Q: A cysteine sits in a loop of the target, Sel1 from Stappiaceae, with helices nearby, and the binder is a nanobody directed at that patch.

The target, possibly one domain of the protein, is: MARYEVHSEELAGFGESQMSADILFQMGLDSACGRNGFTDLVTAHKWFNIAALKGNKAAVQYRKEISDEMTREEIAEAQRSAREWLSMH

The starting nanobody is: QVQLQESGGGLVQAGGSLRLSCAASGRTSSILTTGWFRQAPGKEREFVAAILWKSGITNYADSVKGRFTISRDNAKNTVYLQMNSLKPEDTAVYYCAAVATSYSGGRTRYWGQGTQVTVSS

This is the structural model for those sequences.
């Protein structure tokens, strides 16, 4: 029952890593821009921070831009929440 | 306290264009985000587009990407939705919504009254 799975796993891992960063960036946009009818800049900053770490370059700039609309306490909470999320994933 | 006034709705042929406006008044300096939602008969209200007031970052529902453009005019405290290549499935009541900070530091969402957009075949 040996199957040729290397290409699938490589493609899934490769595609999953890049899609993960882009998906996280979209989650940041959804949080910032009221997709569910609310604006949550703390959650948006969290997702942009994680997306940036995973290679999404737009997230770096967007994180900076929304930071200008956040308090220091909100930014600290977003950073803490991002570290917590990363420790579990 | 933010008040939102929509305008620009109407009847249009498929393939046509409309521009919706949402003028904000009151505590406009507290606005974080303004956007558009729509509700067709028998369906739940759905997100269309939104823009962050200060940064100008935009977000769009997949069903309208490439056809609709949200923009703002800071001097007029007004947000626009340019709707191109309209389809019958775009028929809905379009609501302007804004999210603003309250005096207590929380966030409050405000809705306009809605404007009807009807796209005929």
């Amino acid at each position: 029952m040996a199957r040729y799975e290397v290409h699938s796993e490589e493609l899934a891992g490769f595609g999953e890593s890049q899609m993960s960063a882009d998906i996280l960036f979209q989650m940041g946009l959804d949080s910032a821009c009221g997709r569910n009818g609310f604006t949550d800049l703390v959650t948006a900053h969290k997702w942009f921070n994680i997306a940036a770490l995973k290679g999404n370059k737009a997230a770096v700039q967007y994180r900076k831009e929304i930071s200008d609309e956040m308090t220091r306490e909100e930014i600290a909470e977003a950073q803490r929440s991002a570290r917590e999320w990363l420790s579990m994933h | 306290q933010v008040q939102l006034q929509e305008s620009g709705g109407g009847l249009v042929q498929a393939g046509g264009s409309l521009r919706l406006s949402c003028a904000a008044s009151g505590r406009t300096s507290s606005i974080l985000t303004t956007g558009w939602f729509r509700q067709a008969p028998g369906k739940e209200r759905e997100f269309v587009a939104a823009i962050l007031w200060k940064s100008g970052i935009t977000n769009y529902a997949d069903s309208v990407k490439g056809r609709f453009t949200i923009s703002r005019d800071n001097a007029k405290n007004t947000v626009y939705l340019q709707m191109n290549s309209l389809k019958p499935e775009d028929t809905a009541v379009y609501y302007c919504a804004a999210v603003a900070t309250s005096y207590s530091g929380g966030r409050t969402r405000y809705w306009g009254q809605g404007t009807q957009v009807t796209v005929s075949s």

How should the mutants be read?

A: The structures and changes in binding all come from computation, and nothing here is measured. Each mutant is built on and compared with the template, the best design so far. Numbering runs sequentially along each chain, without an antibody scheme.

Q: The binder's Arg109, in CDR3, rests on target Gly37 and hydrogen-bonds to the backbone of target Asn36 and Gly37. Would Arg109Glu make the binder hold on more firmly?

A: No, less firmly by prediction, and no reliable pose emerges. Glutamate probably cannot replace arginine's hydrogen bonds to the loop's backbone.

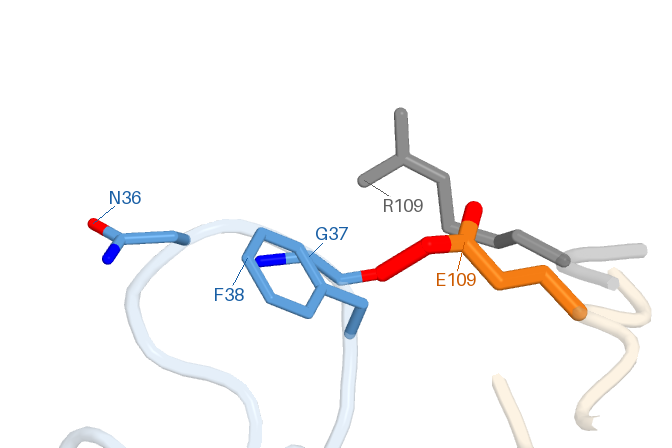
Arg109Glu near target Asn36, Gly37 and Phe38, with the old side chain gray, the new one orange and target residues blue. Each close-up shows one of several predicted models, with close polar atoms joined by dashes; a bond that most other predictions lack is treated as absent in the text.

Q: Thr33 in CDR1 touches target Cys33 and hydrogen-bonds to target Thr39, while Trp53 in CDR2 makes no lasting contact. Are Thr33Glu and Trp53Ile tolerated together?

A: No, much predicted affinity is lost, and the placement becomes uncertain. A longer, charged residue may fit poorly at 33, but neither mutation is isolated.

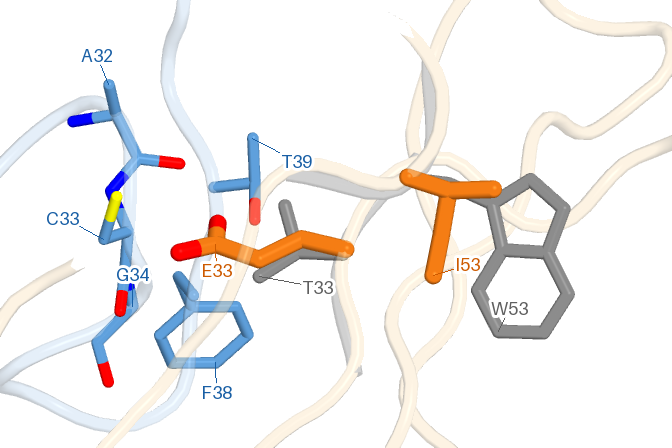
Thr33Glu and Trp53Ile overlaid on the template's pose, with target Cys33 and Thr39.

Q: Is Arg109Gly, which removes the side chain contacting target Asn36 and Gly37, a tighter or looser binder than the template?

A: Far looser in the prediction, with no dependable pose. Glycine presumably leaves that part of the target loop uncovered.

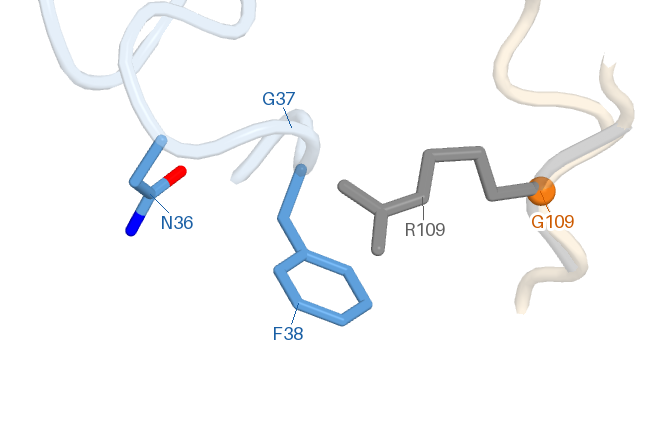
Arg109Gly overlaid on the template's pose, with target Asn36, Gly37 and Phe38.

Q: Leu52 in CDR2 lies against target Ala32 and Cys33. Which way does Leu52Gln push binding?

A: Predicted binding drops steeply, and the binder finds no settled position. A polar amide is probably a poor partner for these small, nonpolar side chains.

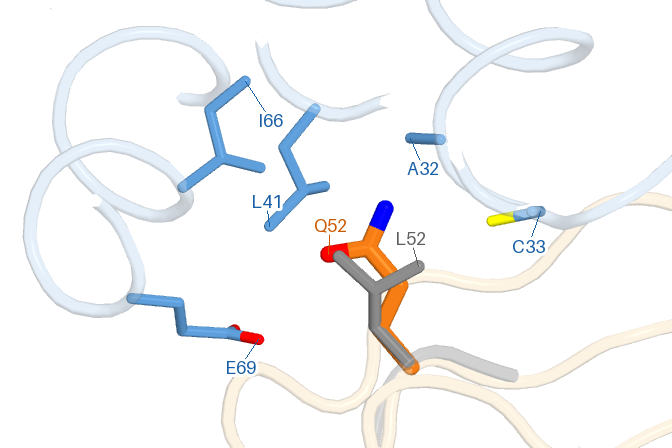
Leu52Gln overlaid on the template's pose, with target Ala32, Cys33 and Leu41.

Q: Lys54 in CDR2 leans on target Glu69. Would Lys54Arg give a firmer hold?

A: No, the predicted hold is about as firm as before, so lysine stays. Arginine keeps both the positive charge and the contact, which may explain the tie, although the binder's Arg109 loses its bond to target Asn36.

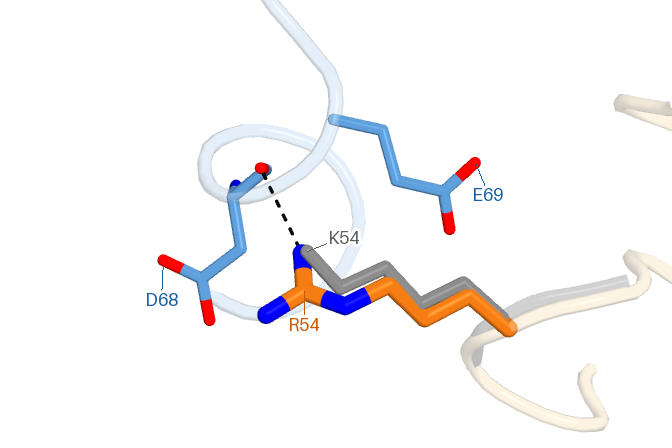
Lys54Arg beside target Asp68 and Glu69.

Q: Leu32 in CDR1 touches target Thr39. Is Leu32Phe tolerated without loss of affinity?

A: No, the computed loss is large, and the pose is unreliable. The ring may be an awkward shape for this spot.

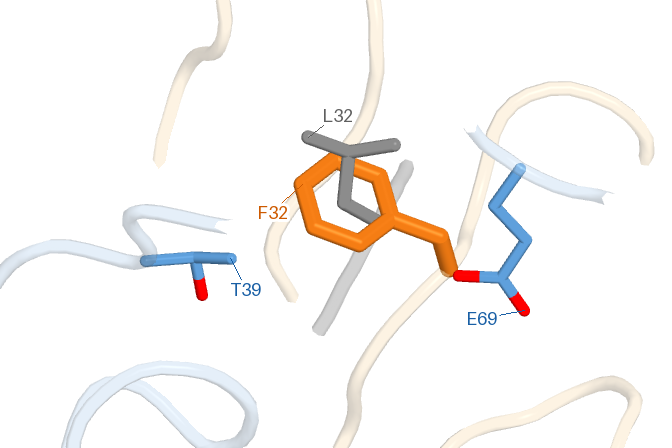
Leu32Phe with target Thr39 and Glu69.

Q: Ile57 in CDR2 meets target Tyr62, Arg107 in CDR3 bonds to the backbone of target Thr39, and Arg109 holds target Asn36 and Gly37. With Ile57Val, Arg107Tyr and Arg109His, is binding tighter or looser?

A: It is predicted to be much looser, with no trustworthy pose. Three contacting residues change at once, so their shares cannot be separated.

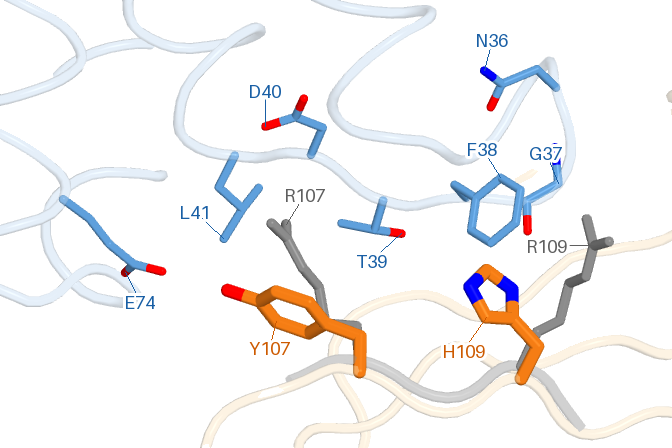
Arg109His and Arg107Tyr overlaid on the template's pose, with the target stretch from Asn36 to Leu41.

Q: Thr58 in CDR2 only grazes target Leu29 and Cys33. In which direction does Thr58Met move binding?

A: Upward in the prediction, and this mutant becomes the template. Methionine grazes the same two residues, so the contacts do not explain the gain.

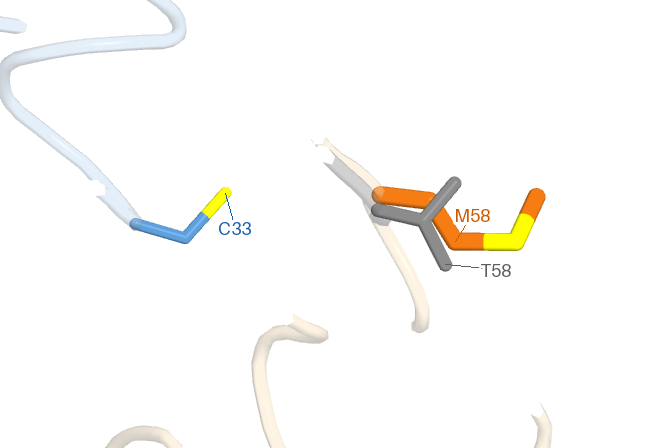
Thr58Met near target Cys33.

Q: In this template, Val99 in CDR3 lies against target Phe38, and Arg109 still contacts target Asn36 and Gly37. Would Val99Asp with Arg109Leu hold the target more firmly?

A: Yes, the modelled hold is firmer, and both are carried forward. Asp99 stays against Phe38 and adds a hydrogen bond to the backbone of target Thr39. Leu109 gives up arginine's hydrogen bonds but covers Gly37 and Phe38. The new bond, the nonpolar packing or both could be responsible.

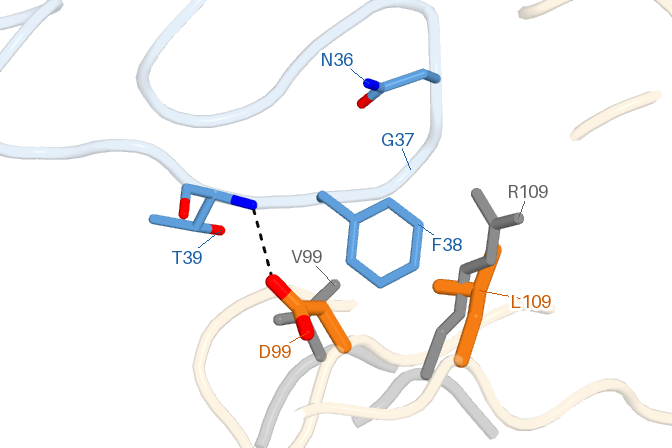
Arg109Leu and Val99Asp with target Gly37, Phe38 and Thr39.

Q: Ile51 in CDR2 just brushes target Cys33. Is Ile51Val tolerated?

A: Yes, predicted affinity is essentially unchanged, and the template keeps isoleucine. Valine makes no steady contact, suggesting that the light touch contributes little.

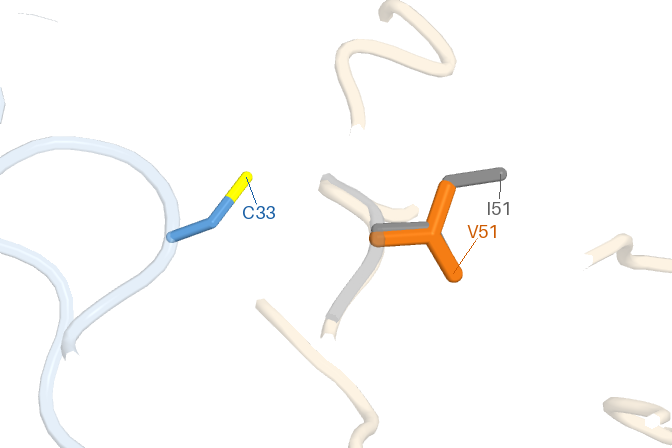
Ile51Val near target Cys33.

Q: The binder's Thr33 hydrogen-bonds to target Thr39. Relative to the template, is Thr33Asn tighter or looser?

A: Tighter, as computed, and it becomes the template. Asparagine keeps that bond and adds one to the backbone of target Gly37, though the binder's Leu52 loses a contact with target Leu41. An amide can both donate and accept hydrogen bonds, which probably lets it engage two points on the loop.

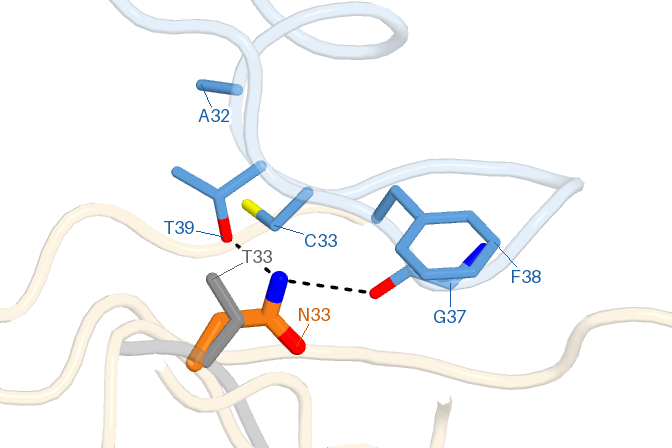
Thr33Asn with target Gly37, Phe38 and Thr39.

Q: Asn33 now bonds to target Gly37 and Thr39. Asn59 in CDR2 bonds to target Gln26, Asp30 and the Cys33 backbone, and touches target Leu29 and Cys33. Where do Asn33Val and Asn59Ile together send binding?

A: Sharply downward in the prediction, leaving no credible pose. Neither new side chain can form hydrogen bonds, a likely cause, though the loss cannot be assigned to one position.

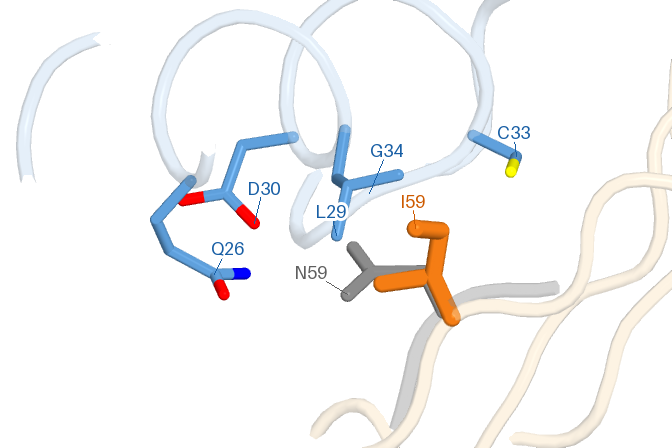
Asn59Ile overlaid on the template's pose, with target Gln26, Leu29, Asp30 and Cys33.

Q: Ser55 in CDR2 touches target Glu65 and bonds to target Glu69 through both side chain and backbone. Met58 grazes target Leu29, and Arg107 touches target Phe38 and bonds to the backbone of target Thr39. Would Ser55Ala, Met58Thr and Arg107Gln give a firmer hold?

A: Yes, a firmer one is predicted, and all three enter the template. Ala55 retains only the backbone bond to Glu69, the restored Thr58 lightly touches target Leu29 and Cys33, and Gln107 keeps both of arginine's contacts. Those contacts evidently need no positive charge, but they do not account for the gain, and no single mutation can be credited.

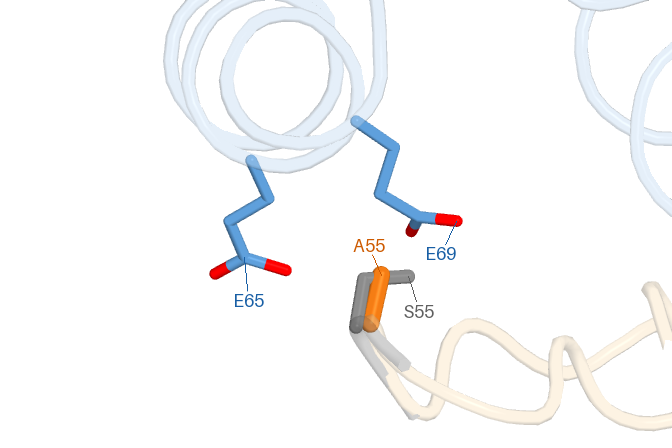
Ser55Ala beside target Glu65 and Glu69.

Q: Leu52 now lies against target Ala32, Cys33 and Thr39. Is Leu52Gln tolerated in this template?

A: No, predicted affinity again falls heavily, without a reliable pose. The same result in two backgrounds suggests a need for nonpolar packing here.

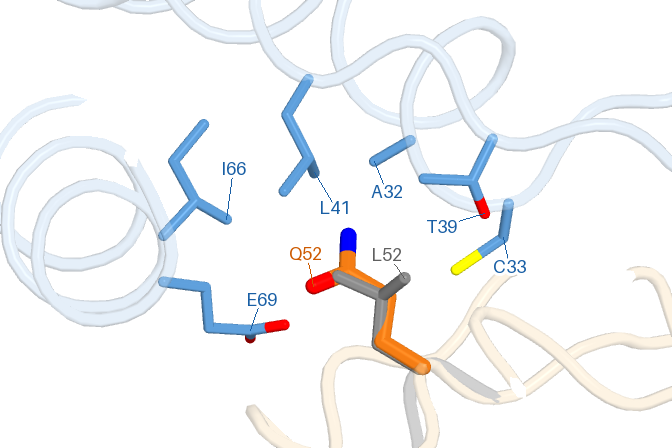
Leu52Gln overlaid on the template's pose, with target Ala32, Cys33 and Thr39.

Q: Leu52Asp puts an acid against those same three target residues. Is it tighter or looser?

A: Far looser by prediction, and its placement is uncertain. Aspartate resembles leucine in shape, so the likely trouble is the cost of stripping water from a charge on a largely nonpolar patch.

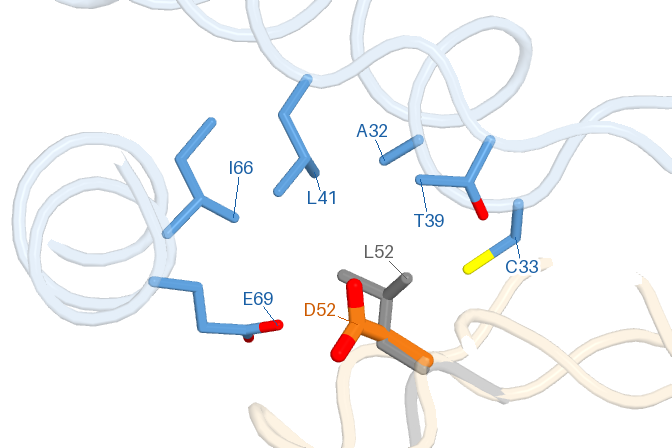
Leu52Asp overlaid on the template's pose, with target Ala32, Cys33 and Thr39.

Q: Leu109 covers target Gly37 and Phe38. In which direction does Leu109His push binding?

A: Downward, in the model. Histidine touches both residues and bonds to their backbones, and the binder's Asp99 gains a bond to target Thr39. However, the binder's Asn33 and framework Phe37 lose their contacts with Gly37, and its Leu52 leaves Thr39. The new hydrogen bonds seem to come at the expense of the surrounding fit.

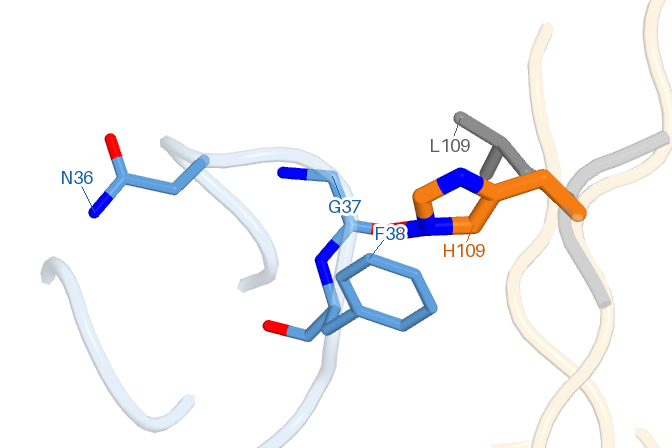
Leu109His with target Asn36, Gly37 and Phe38.

Q: Leu32 touches target Thr39, and Leu109 sits on target Gly37 and Phe38. Would Leu32Phe with Leu109Met hold on more firmly?

A: No, the expected hold is less firm. Both new residues keep those partners, but the binder's Phe37 no longer touches Gly37. Leu32Phe alone lowered predicted binding in the starting design, so it is a suspect, and methionine's own effect remains unknown.

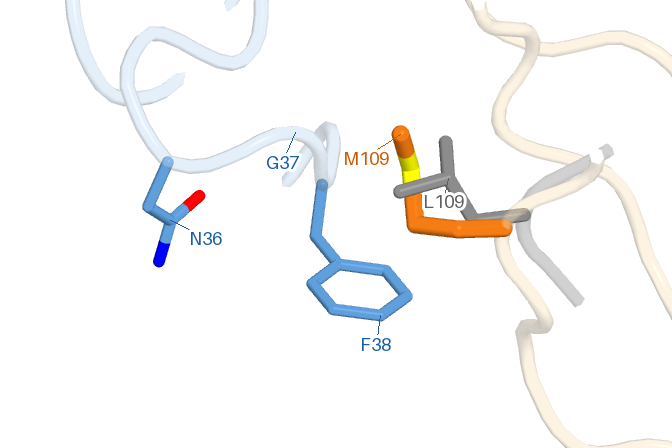
Leu109Met with target Asn36, Gly37 and Phe38.

Q: Leu32 meets target Thr39, Asn33 bonds to target Gly37 and Thr39, and the backbone of Ala55 bonds to target Glu69. Are Leu32Ile, Asn33Thr and Ala55Ser tolerated together?

A: No, predicted affinity is lost. Ile32 still meets Thr39, and Ser55 bonds to Glu69 through its side chain instead. Thr33 touches target Cys33 and keeps the Thr39 bond but lacks the one to Gly37, while the binder's Leu52 loses Thr39. Giving up asparagine plausibly contributes, given its earlier gain alone.

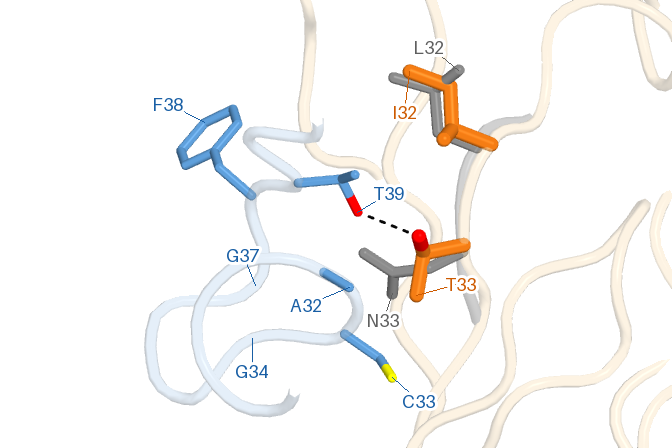
Asn33Thr and Leu32Ile with target Cys33, Gly37 and Thr39.

Q: Ile57 rests against target Tyr62. Is Ile57Tyr a tighter or looser binder than the template?

A: Much looser, in the prediction. Tyrosine keeps Tyr62, touches and hydrogen-bonds to target Glu65, and the backbone of the binder's Tyr60 gains a bond to target Arg35. Yet the binder's Asn33 loses its bond to target Gly37, and its Leu52 leaves target Thr39. The larger ring may lever the binder away from the loop.

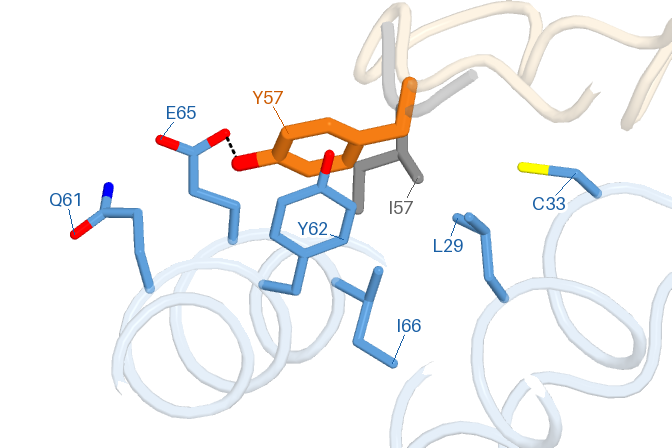
Ile57Tyr with target Tyr62, Glu65 and Ile66.

Q: Which design comes out best overall?

A: The template carrying Thr33Asn, Ser55Ala, Val99Asp, Arg107Gln and Arg109Leu. It is predicted to bind far better than the starting nanobody, with a confidently modelled interface.

Its sequence is: QVQLQESGGGLVQAGGSLRLSCAASGRTSSILNTGWFRQAPGKEREFVAAILWKAGITNYADSVKGRFTISRDNAKNTVYLQMNSLKPEDTAVYYCAADATSYSGGQTLYWGQGTQVTVSS

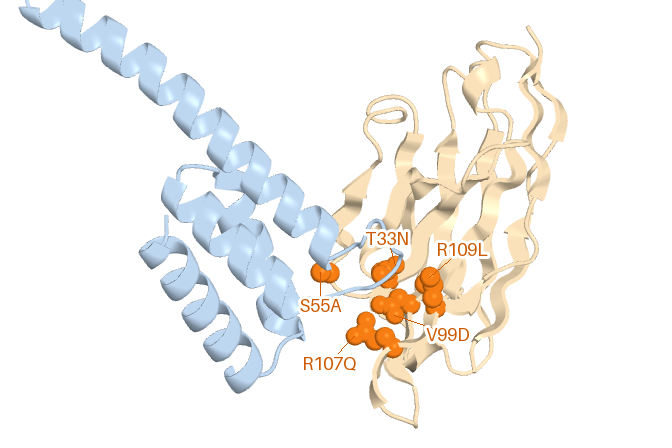
The whole final complex, with the target pale blue, the binder pale orange and side chains that differ from the start as orange spheres.

Q: What does this target want from a binder?

A: The predictions favor a close fit around the target loop from Cys33 to Thr39, whose backbone offers hydrogen-bond partners. On the binder, that means asparagine at 33, bridging target Gly37 and Thr39, and nonpolar leucine at 52, against target Ala32, Cys33 and Thr39. Asp99 and Gln107 bond to the Thr39 backbone and join Leu109 around target Phe38, although each arrived with other mutations. Leucine is preferred at 32, and the framework's Phe37 and Phe47 lie against target Arg35.

On the target's helices, the favored design keeps the binder's Asn59 bonded to Gln26 and Asp30, its Ile57 against Tyr62, and its Lys54 and Ala55 at Glu69. Arginine serves about as well at 54, as does valine at 51.

The predictions disfavor glutamine or aspartate at 52, aromatic rings at 32 and 57, glycine, glutamate or histidine at 109, and replacing both interface asparagines with nonpolar residues. They also warn against judging a mutation by its own new hydrogen bonds, since these can come with lost contacts elsewhere on the loop.